Nanobody replacements at the surface of shikimate kinase

The starting design is a nanobody that sits against a mostly helical surface of bacterial shikimate kinase, using all three CDR loops and part of its framework.

Target sequence: MKNIILTGFMGTGKSSVGRRLARELNLKFIDTDDLIEKEAGIPIAQIFSQFGEAYFRRLESKVVNKISSDTDVVISTGGGAIVNPENLEALKKSGIVICLTASIDAILIRIGEGDERPLVSQGDKREVISNLLQVREPFYKKADFIIDTTTKTVGEVVKEIKKIVS

Starting nanobody: QVQLVESGGGVVQPGRSLRLSCAASGFISILDLMGWYRQAPGKQRELVASIIVINDKTYYADSVKGRFTISRDNSKNTMYLQMNSLKPEDTAVYYCAKIGVRGGGSLDTVWGQGTQVTVSS

Folding the sequences together gives this model.
């Protein structure tokens, strides 16, 4: 069976959907962020603060190359992974790439209230996320399929994916 | 790592102009935003203007539309904020920011040290 790759912006349900999908299909589930942290020996937040984004992106590409040689796995990737065309090509060669999307409001609810007496307001945070999504949208459209999760349960999304891959 | 240094702040009378600069050193991804925020004492930091690195598309807060202009000079790795028709309510510390997405699903914001803008008669 070809791999099933879930990608998309934060708050779209990639991990929840991926884990349930893998369970229902009796496949392994792999989260590339977990593999990146294992490779680095430190959390992703520390990778960024100590080594920067360029270093993180090199680790990400290394991990993507490794897992693209696997078969019969459900893979969750970070939302920036498929922006690199070599990563996207490797993932598409290994399986079906599905981008999960959601409305900005759904994303804000799902990522939670990380702001207490915050440096930045929720309205400004909404604007920033909207712009970051807009930048990524052309790359997400390069996925094989796009599923909007805004009003769907994890089970409904999994059912949709099963139809696509059958 | 990215470092951001703002300059160009000062004290001006209402109706006057200032131009802020943000010099960046280090890698800035084409997926990132650059932006100007401001913070008055006791208030939250607010987004004033932003620019998308890949295509220079801009956003402005309603309070500054038509008066402020954000721009970039990629050859100098520098962002600017042209502030015209300044009002007393524009008084704040202005911060340059680079905003990206960290792996693991959170925002990654790098801040400058800030430059004071004071608009008073």
């Amino acid at each position: 069976m070809k791999n099933i790759i879930l990608t998309g912006f934060m708050g779209t349900g990639k991990s929840s959907v991926g884990r349930r999908l893998a369970r229902e299909l009796n496949l392994k589930f792999i989260d590339t962020d977990d593999l990146i942290e294992k490779e680095a020996g430190i959390p992703i937040a520390q990778i960024f603060s100590q080594f920067g984004e360029a270093y993180f992106r090199r680790l990400e590409s290394k991990v993507v190359n490794k897992i693209s040689s696997d078969t019969d796995v459900v893979i969750s990737t970070g939302g920036g992974a498929i922006v690199n065309p070599e990563n996207l090509e490797a993932l598409k060669k290994s399986g079906i790439v599905i981008c999960l999307t959601a409305s900005i409001d759904a994303i804000l609810i799902r990522i939670g209230e990380g702001d207490e007496r915050p440096l930045v307001s929720q309205g400004d945070k909404r604007e920033v996320i909207s712009n970051l999504l807009q930048v990524r949208e052309p790359f997400y459209k390069k996925a094989d399929f796009i599923i909007d999760t805004t009003t769907k349960t994890v089970g409904e999304v999994v059912k949709e994916i099963k139809k696509i891959v059958s | 790592q990215v470092q951001l240094v703002e300059s160009g702040g000062g004290v001006v009378q209402p109706g006057r102009s200032l131009r802020l600069s943000c010099a960046a050193s280090g890698f800035i991804s084409i997926l990132d935003l650059m932006g100007w925020y401001r913070q008055a004492p006791g208030k939250q930091r607010e987004l004033v203007a932003s620019i998308i690195v890949i295509n220079d598309k801009t956003y402005y807060a309603d309070s500054v539309k038509g008066r402020f202009t954000i721009s970039r000079d990629n050859s100098k790795n520098t962002m600017y904020l042209q502030m015209n028709s300044l009002k007393p309510e524009d008084t704040a510390v202005y911060y340059c920011a680079k905003i990206g997405v960290r792996g693991g699903g959170s925002l990654d914001t790098v801040w400058g040290q800030g430059t004071q803008v004071t608009v008073s008669s």

Residues are numbered sequentially along each chain, not by an antibody scheme. CDR3 reaches target Met10, Asp33 and Phe48, CDR1 and CDR2 lie along the helical stretch from target Glu127 to Arg136, and the framework meets the loop at target Leu119 to Ser121. All structures and binding outcomes here are computed, not measured. Each round makes replacements in the working design, the best nanobody so far.

Round 1. Binder Tyr59 rests on target Glu127, while binder Gly103 grazes target Asp33, Ile44, Phe48 and Phe56. Are p.Tyr59Leu and p.Gly103Asn together expected to enhance or reduce affinity? Prediction: They reduce it greatly and are dropped. Leu59 keeps the old contact and Asn103 hydrogen-bonds to target Asp33 and Glu60, but the framework lets go of target Leu119 and Ser121. Fitting a side chain at 103 may shift the whole nanobody, though neither replacement is tested alone.

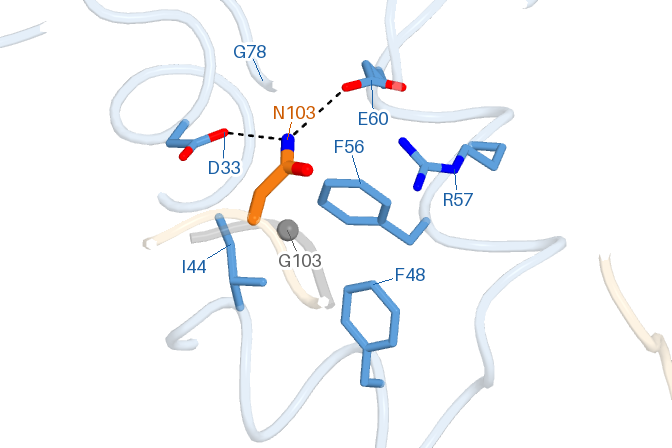
The p.Gly103Asn site near target Asp33, Phe56 and Glu60, with the old residue gray, the new one orange and the target blue. In every panel, a dashed line is a polar contact in that particular model; the text goes by what most predictions agree on, which may be fewer bonds.

Round 2. Binder Arg102 lies against target Ala45 and Phe48, and binder Leu107 against target Met10 and Lys125. How do p.Arg102Val and p.Leu107Phe alter recognition of the target? Prediction: Recognition worsens sharply, so the starting design stays. Val102 meets target Ile44 and Phe48, and Phe107 meets target Met10, Val128, Ile129 and Leu132. Binder Tyr37 loses target Val120, perhaps because the bulky ring displaces the framework.

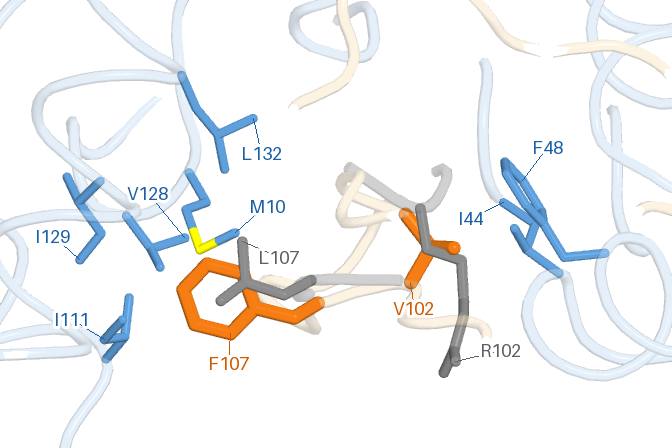
The p.Arg102Val and p.Leu107Phe sites with target Met10, Ile44, Phe48 and Leu132.

Round 3. Binder Arg102 still rests on target Ala45 and Phe48. How would p.Arg102Met change engagement with the target? Prediction: It strengthens engagement and enters the working design. Met102 keeps both contacts and adds target Ile44. A flexible, uncharged side chain probably suits this hydrophobic patch better than a charged one.

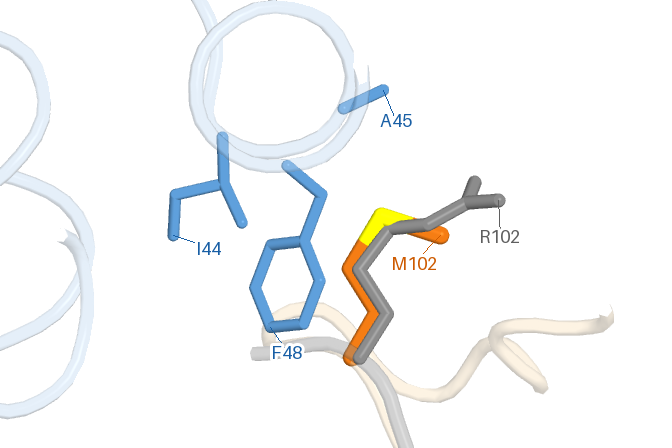
The p.Arg102Met site with target Ile44, Ala45 and Phe48.

Round 4. Binder Ser29, in CDR1, only brushes target Glu53. Following p.Ser29Phe, how does binding compare with the working design? Prediction: The variant binds worse, and serine stays. The ring lies on target Glu53 and Arg57, while contacts with target Pro118 and Asn131 disappear elsewhere. Packing against charged residues apparently does not repay that disturbance.

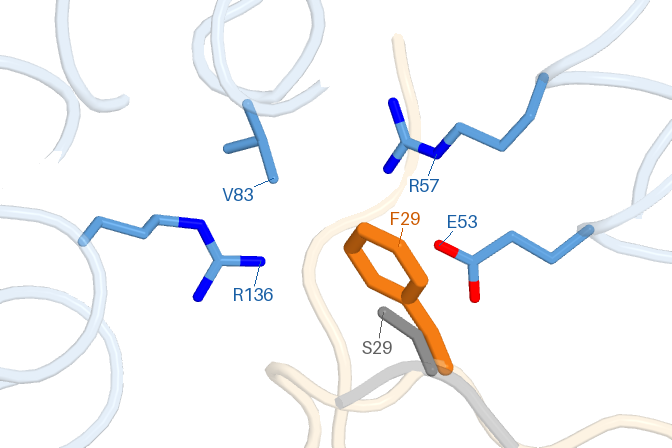
The p.Ser29Phe site beside target Glu53 and Arg57.

Round 5. Binder Gly104, in CDR3, hydrogen-bonds through its backbone to target Asp33. Is p.Gly104Lys expected to raise or lower affinity? Prediction: It raises affinity and is kept. Lys104 preserves the backbone bond and forms salt bridges with target Asp34 and Glu37. Matching this acidic helix with a positive charge seems to outweigh some lost packing at binder Leu33.

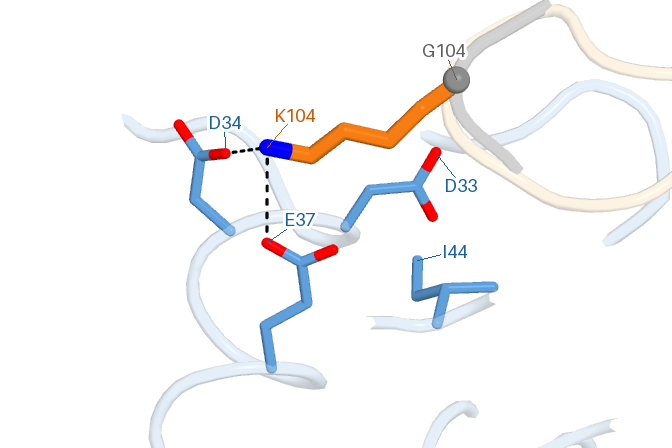
The p.Gly104Lys site with target Asp33, Asp34 and Glu37.

Round 6. Binder Leu33, in CDR1, touches target Val128, and binder Gly105 skims target Met10. How do p.Leu33Met and p.Gly105Asn affect recognition? Prediction: It becomes much worse, and neither is kept. Met33 adds target Asn131, while Asn105 makes only glancing contact. Binder Lys104 trades its salt bridges to target Asp34 and Glu37 for one to target Asp31, suggesting that the neighbouring glycine helps aim the lysine.

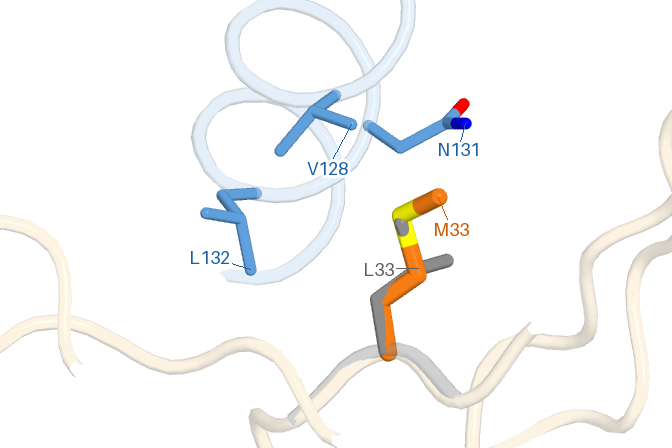
The p.Leu33Met site with target Val128, Asn131 and Leu132.

Round 7. Binder Ile52, in CDR2, rests on target Asn131 and Val135. Binder Asp108 touches target Phe48 and lies near the like charge of target Glu53. How would p.Ile52Arg and p.Asp108Asn change engagement? Prediction: They strengthen it, and both are carried forward. Arg52 hydrogen-bonds to target Asn131 and Gln134 while still covering Val135, and Asn108 scarcely reaches target Phe48. The new bonds, relief of charge repulsion or both could be responsible.

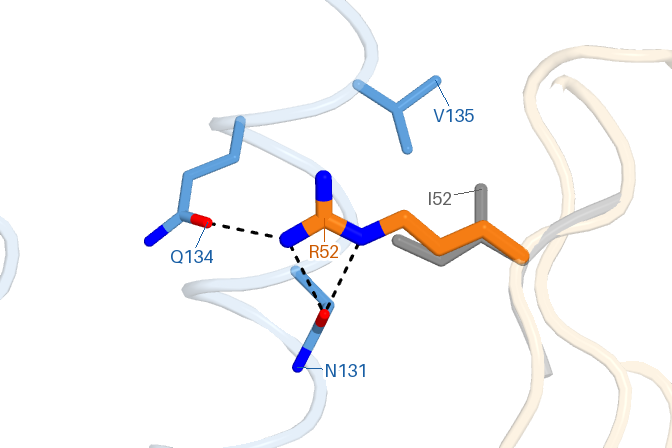
The p.Ile52Arg site with target Asn131, Gln134 and Val135.

Round 8. Binder Phe27, in CDR1, lies on target Glu53 and Ala54. After p.Phe27Tyr, how does the nanobody compare with the working design? Prediction: It binds comparably, so phenylalanine stays. Tyr27 touches the same residues, and its hydroxyl appears to add nothing useful.

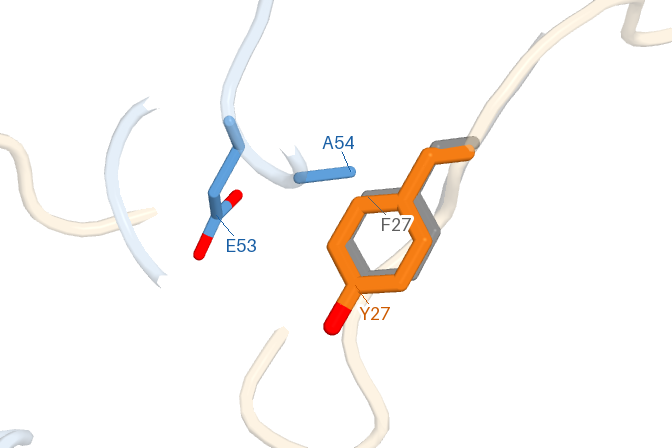
The p.Phe27Tyr site beside target Glu53 and Ala54.

Round 9. Binder Leu107, in CDR3, now leans on target Ile129. Is p.Leu107Ile expected to enhance or reduce affinity? Prediction: It does neither, and leucine remains. Ile107 touches target Met10 instead, plausibly exchanging one hydrophobic contact for another of similar worth.

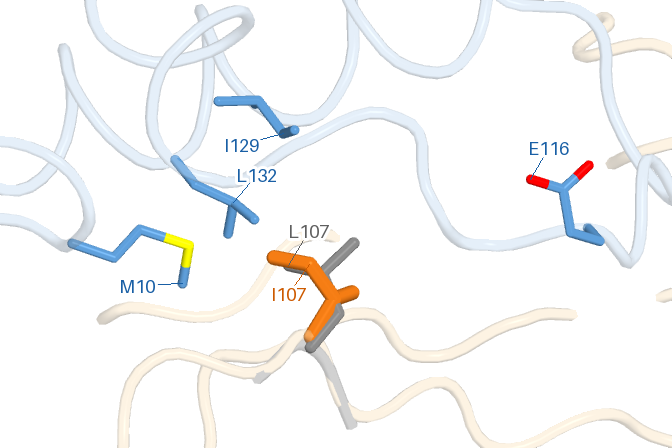
The p.Leu107Ile site with target Met10 and Ile129.

Round 10. Binder Lys57 hardly reaches target Gln134, and binder Tyr59 sits on target Glu127. How do p.Lys57Gln and p.Tyr59Asn alter recognition? Prediction: It is essentially unchanged, and the pair is not adopted. Gln57 has no stable partner, while Asn59 hydrogen-bonds to target Asn131. That bond may offset the lost packing, or these CDR2 positions may contribute little.

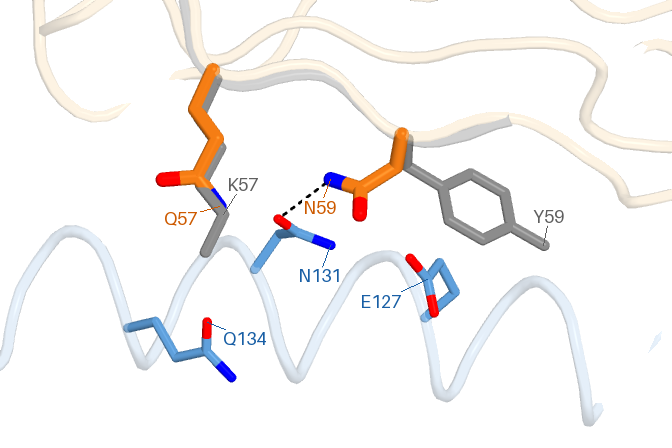
The p.Lys57Gln and p.Tyr59Asn sites with target Glu127, Asn131 and Gln134.

Round 11. Binder Phe27 covers target Glu53 and Ala54, and binder Ile54, in CDR2, meets target Val135 and Phe139. What would p.Phe27Asp and p.Ile54Arg do to engagement? Prediction: They weaken it and are discarded. Asp27 only grazes target Ala54, while Arg54 keeps the isoleucine's partners. Losing the ring, or bringing charge to a hydrophobic patch, could explain the decline.

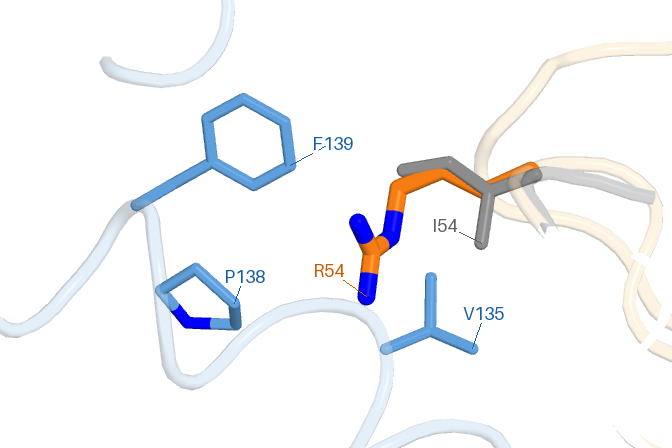
The p.Ile54Arg site with target Val135, Pro138 and Phe139.

Round 12. Binder Met102 sits on target Ile44, Ala45 and Phe48, and binder Lys104 pairs with target Asp34 and Glu37. Following p.Met102Trp and p.Lys104Asn, how does binding compare? Prediction: The variant binds worse than the working design, which stands. Trp102 touches the same patch, and Asn104 hydrogen-bonds to target Lys14, Asp31 and Asp33. These bonds may not make up for the lost salt bridges, although tryptophan's bulk could also matter.

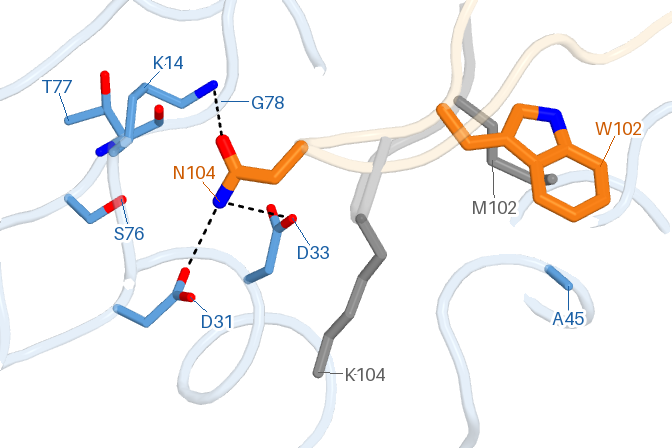
The p.Met102Trp and p.Lys104Asn sites with target Lys14, Asp31, Asp33 and Ala45.

Round 13. Binder Asn108 makes only faint contact with target Phe48. Is p.Asn108Gly expected to increase or decrease affinity? Prediction: It decreases affinity greatly, so asparagine stays. Gly108 has no steady contact, binder Met102 loses target Ile44, and binder Gln44 loses target Val120. Contacts at 108 do not explain so large an effect; glycine may loosen CDR3.

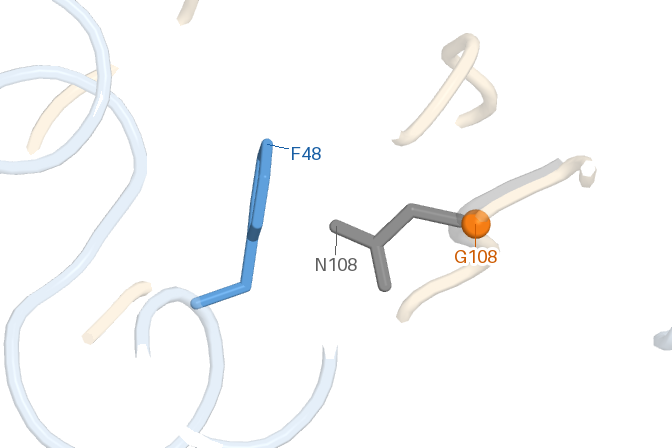
The p.Asn108Gly site near target Phe48.

Round 14. Binder Leu33 touches target Val128, Asn131 and Leu132, and binder Val101 nestles among target Phe9, Met10, Leu132 and Arg136. How do p.Leu33Tyr and p.Val101Ile alter recognition? Prediction: It worsens severely, and both are rejected. The variant cannot be placed reliably, so its contacts are unknown. Both side chains grow, and one or both may overfill the space around target Leu132.

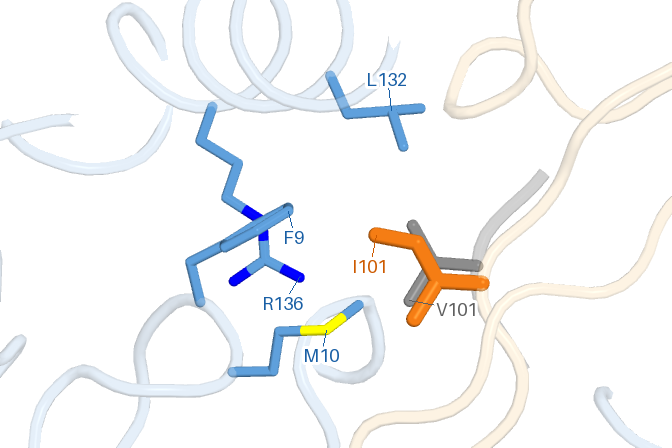
The p.Val101Ile site with target Phe9, Met10, Leu132 and Arg136.

Round 15. Binder Ser106 brushes target Met10, and binder Leu107 rests on target Ile129. How would p.Ser106Met and p.Leu107Arg change engagement? Prediction: They weaken it greatly and are left out. No dependable arrangement emerges to explain why. Added bulk, or a charge in hydrophobic surroundings, is a possible cause.

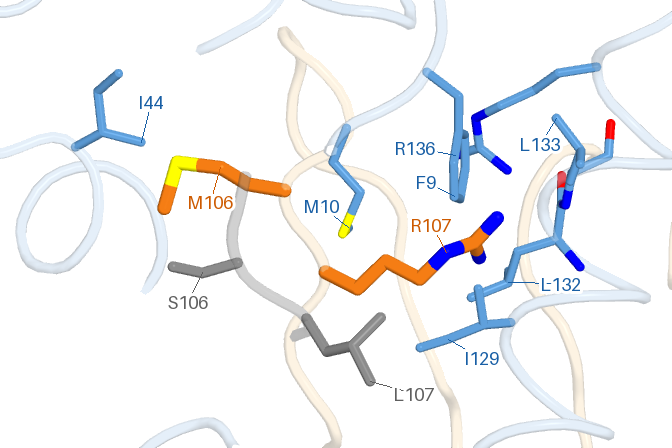
The p.Ser106Met and p.Leu107Arg variant laid onto the working design's pose, near target Met10, Ile129 and Leu132.

Round 16. Binder Leu33 lies against target Val128, Asn131 and Leu132, and binder Met102 against target Ile44, Ala45 and Phe48. With p.Leu33Trp and p.Met102Trp, how does the nanobody compare with the working design? Prediction: It binds far worse and is set aside. Its position on the target is uncertain. Since Trp102 finds room in round 12, crowding at binder position 33 seems the likelier cause.

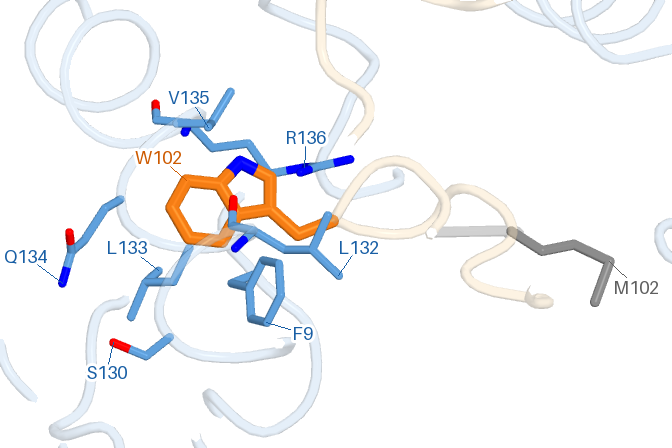
The p.Met102Trp site, with the variant laid onto the working design's pose and target Phe9, Leu132 and Arg136 drawn.

The best design overall comes from round 7 and carries p.Ile52Arg, p.Arg102Met, p.Gly104Lys and p.Asp108Asn. It is predicted to bind far better than the starting design, with a confidently modelled interface.

Final nanobody: QVQLVESGGGVVQPGRSLRLSCAASGFISILDLMGWYRQAPGKQRELVASIRVINDKTYYADSVKGRFTISRDNSKNTMYLQMNSLKPEDTAVYYCAKIGVMGKGSLNTVWGQGTQVTVSS

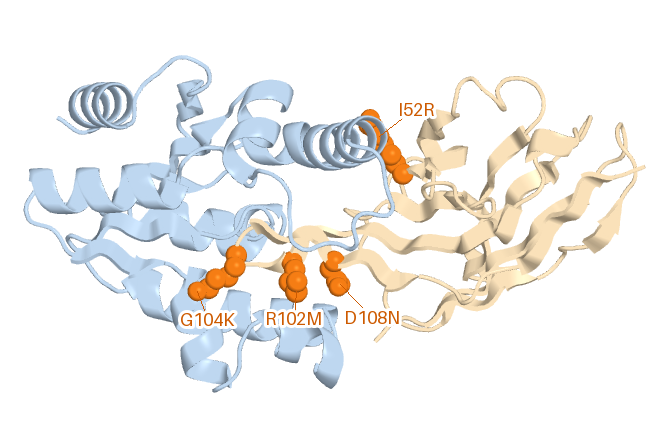
The final complex, with the target pale blue, the binder pale orange and the replaced side chains as orange spheres.

What does this target want from a binder? Most clearly, the predictions favor a flexible hydrophobic side chain at binder 102, against target Ile44, Ala45 and Phe48, and a positive one at binder 104, facing target Asp34 and Glu37. As a pair, they also favor a long hydrogen-bond donor at binder 52 and a neutral asparagine at 108. Binder Phe27, Leu31, Leu33, Ile54, Val101 and Leu107 supply nonpolar packing, while the framework holds the target loop around Leu119. Conservative changes at binder 27 and 107 are tolerated, as are amides at 57 and 59 together.

The predictions disfavor phenylalanine at binder 29 and glycine at 108. Less certainly, because the evidence comes from paired replacements, they argue against more bulk at binder 33, 101 or 107, charge at 27, 54 or 107, and loss of the glycines at 103 and 105. New local contacts are best judged alongside what the rest of the interface gives up.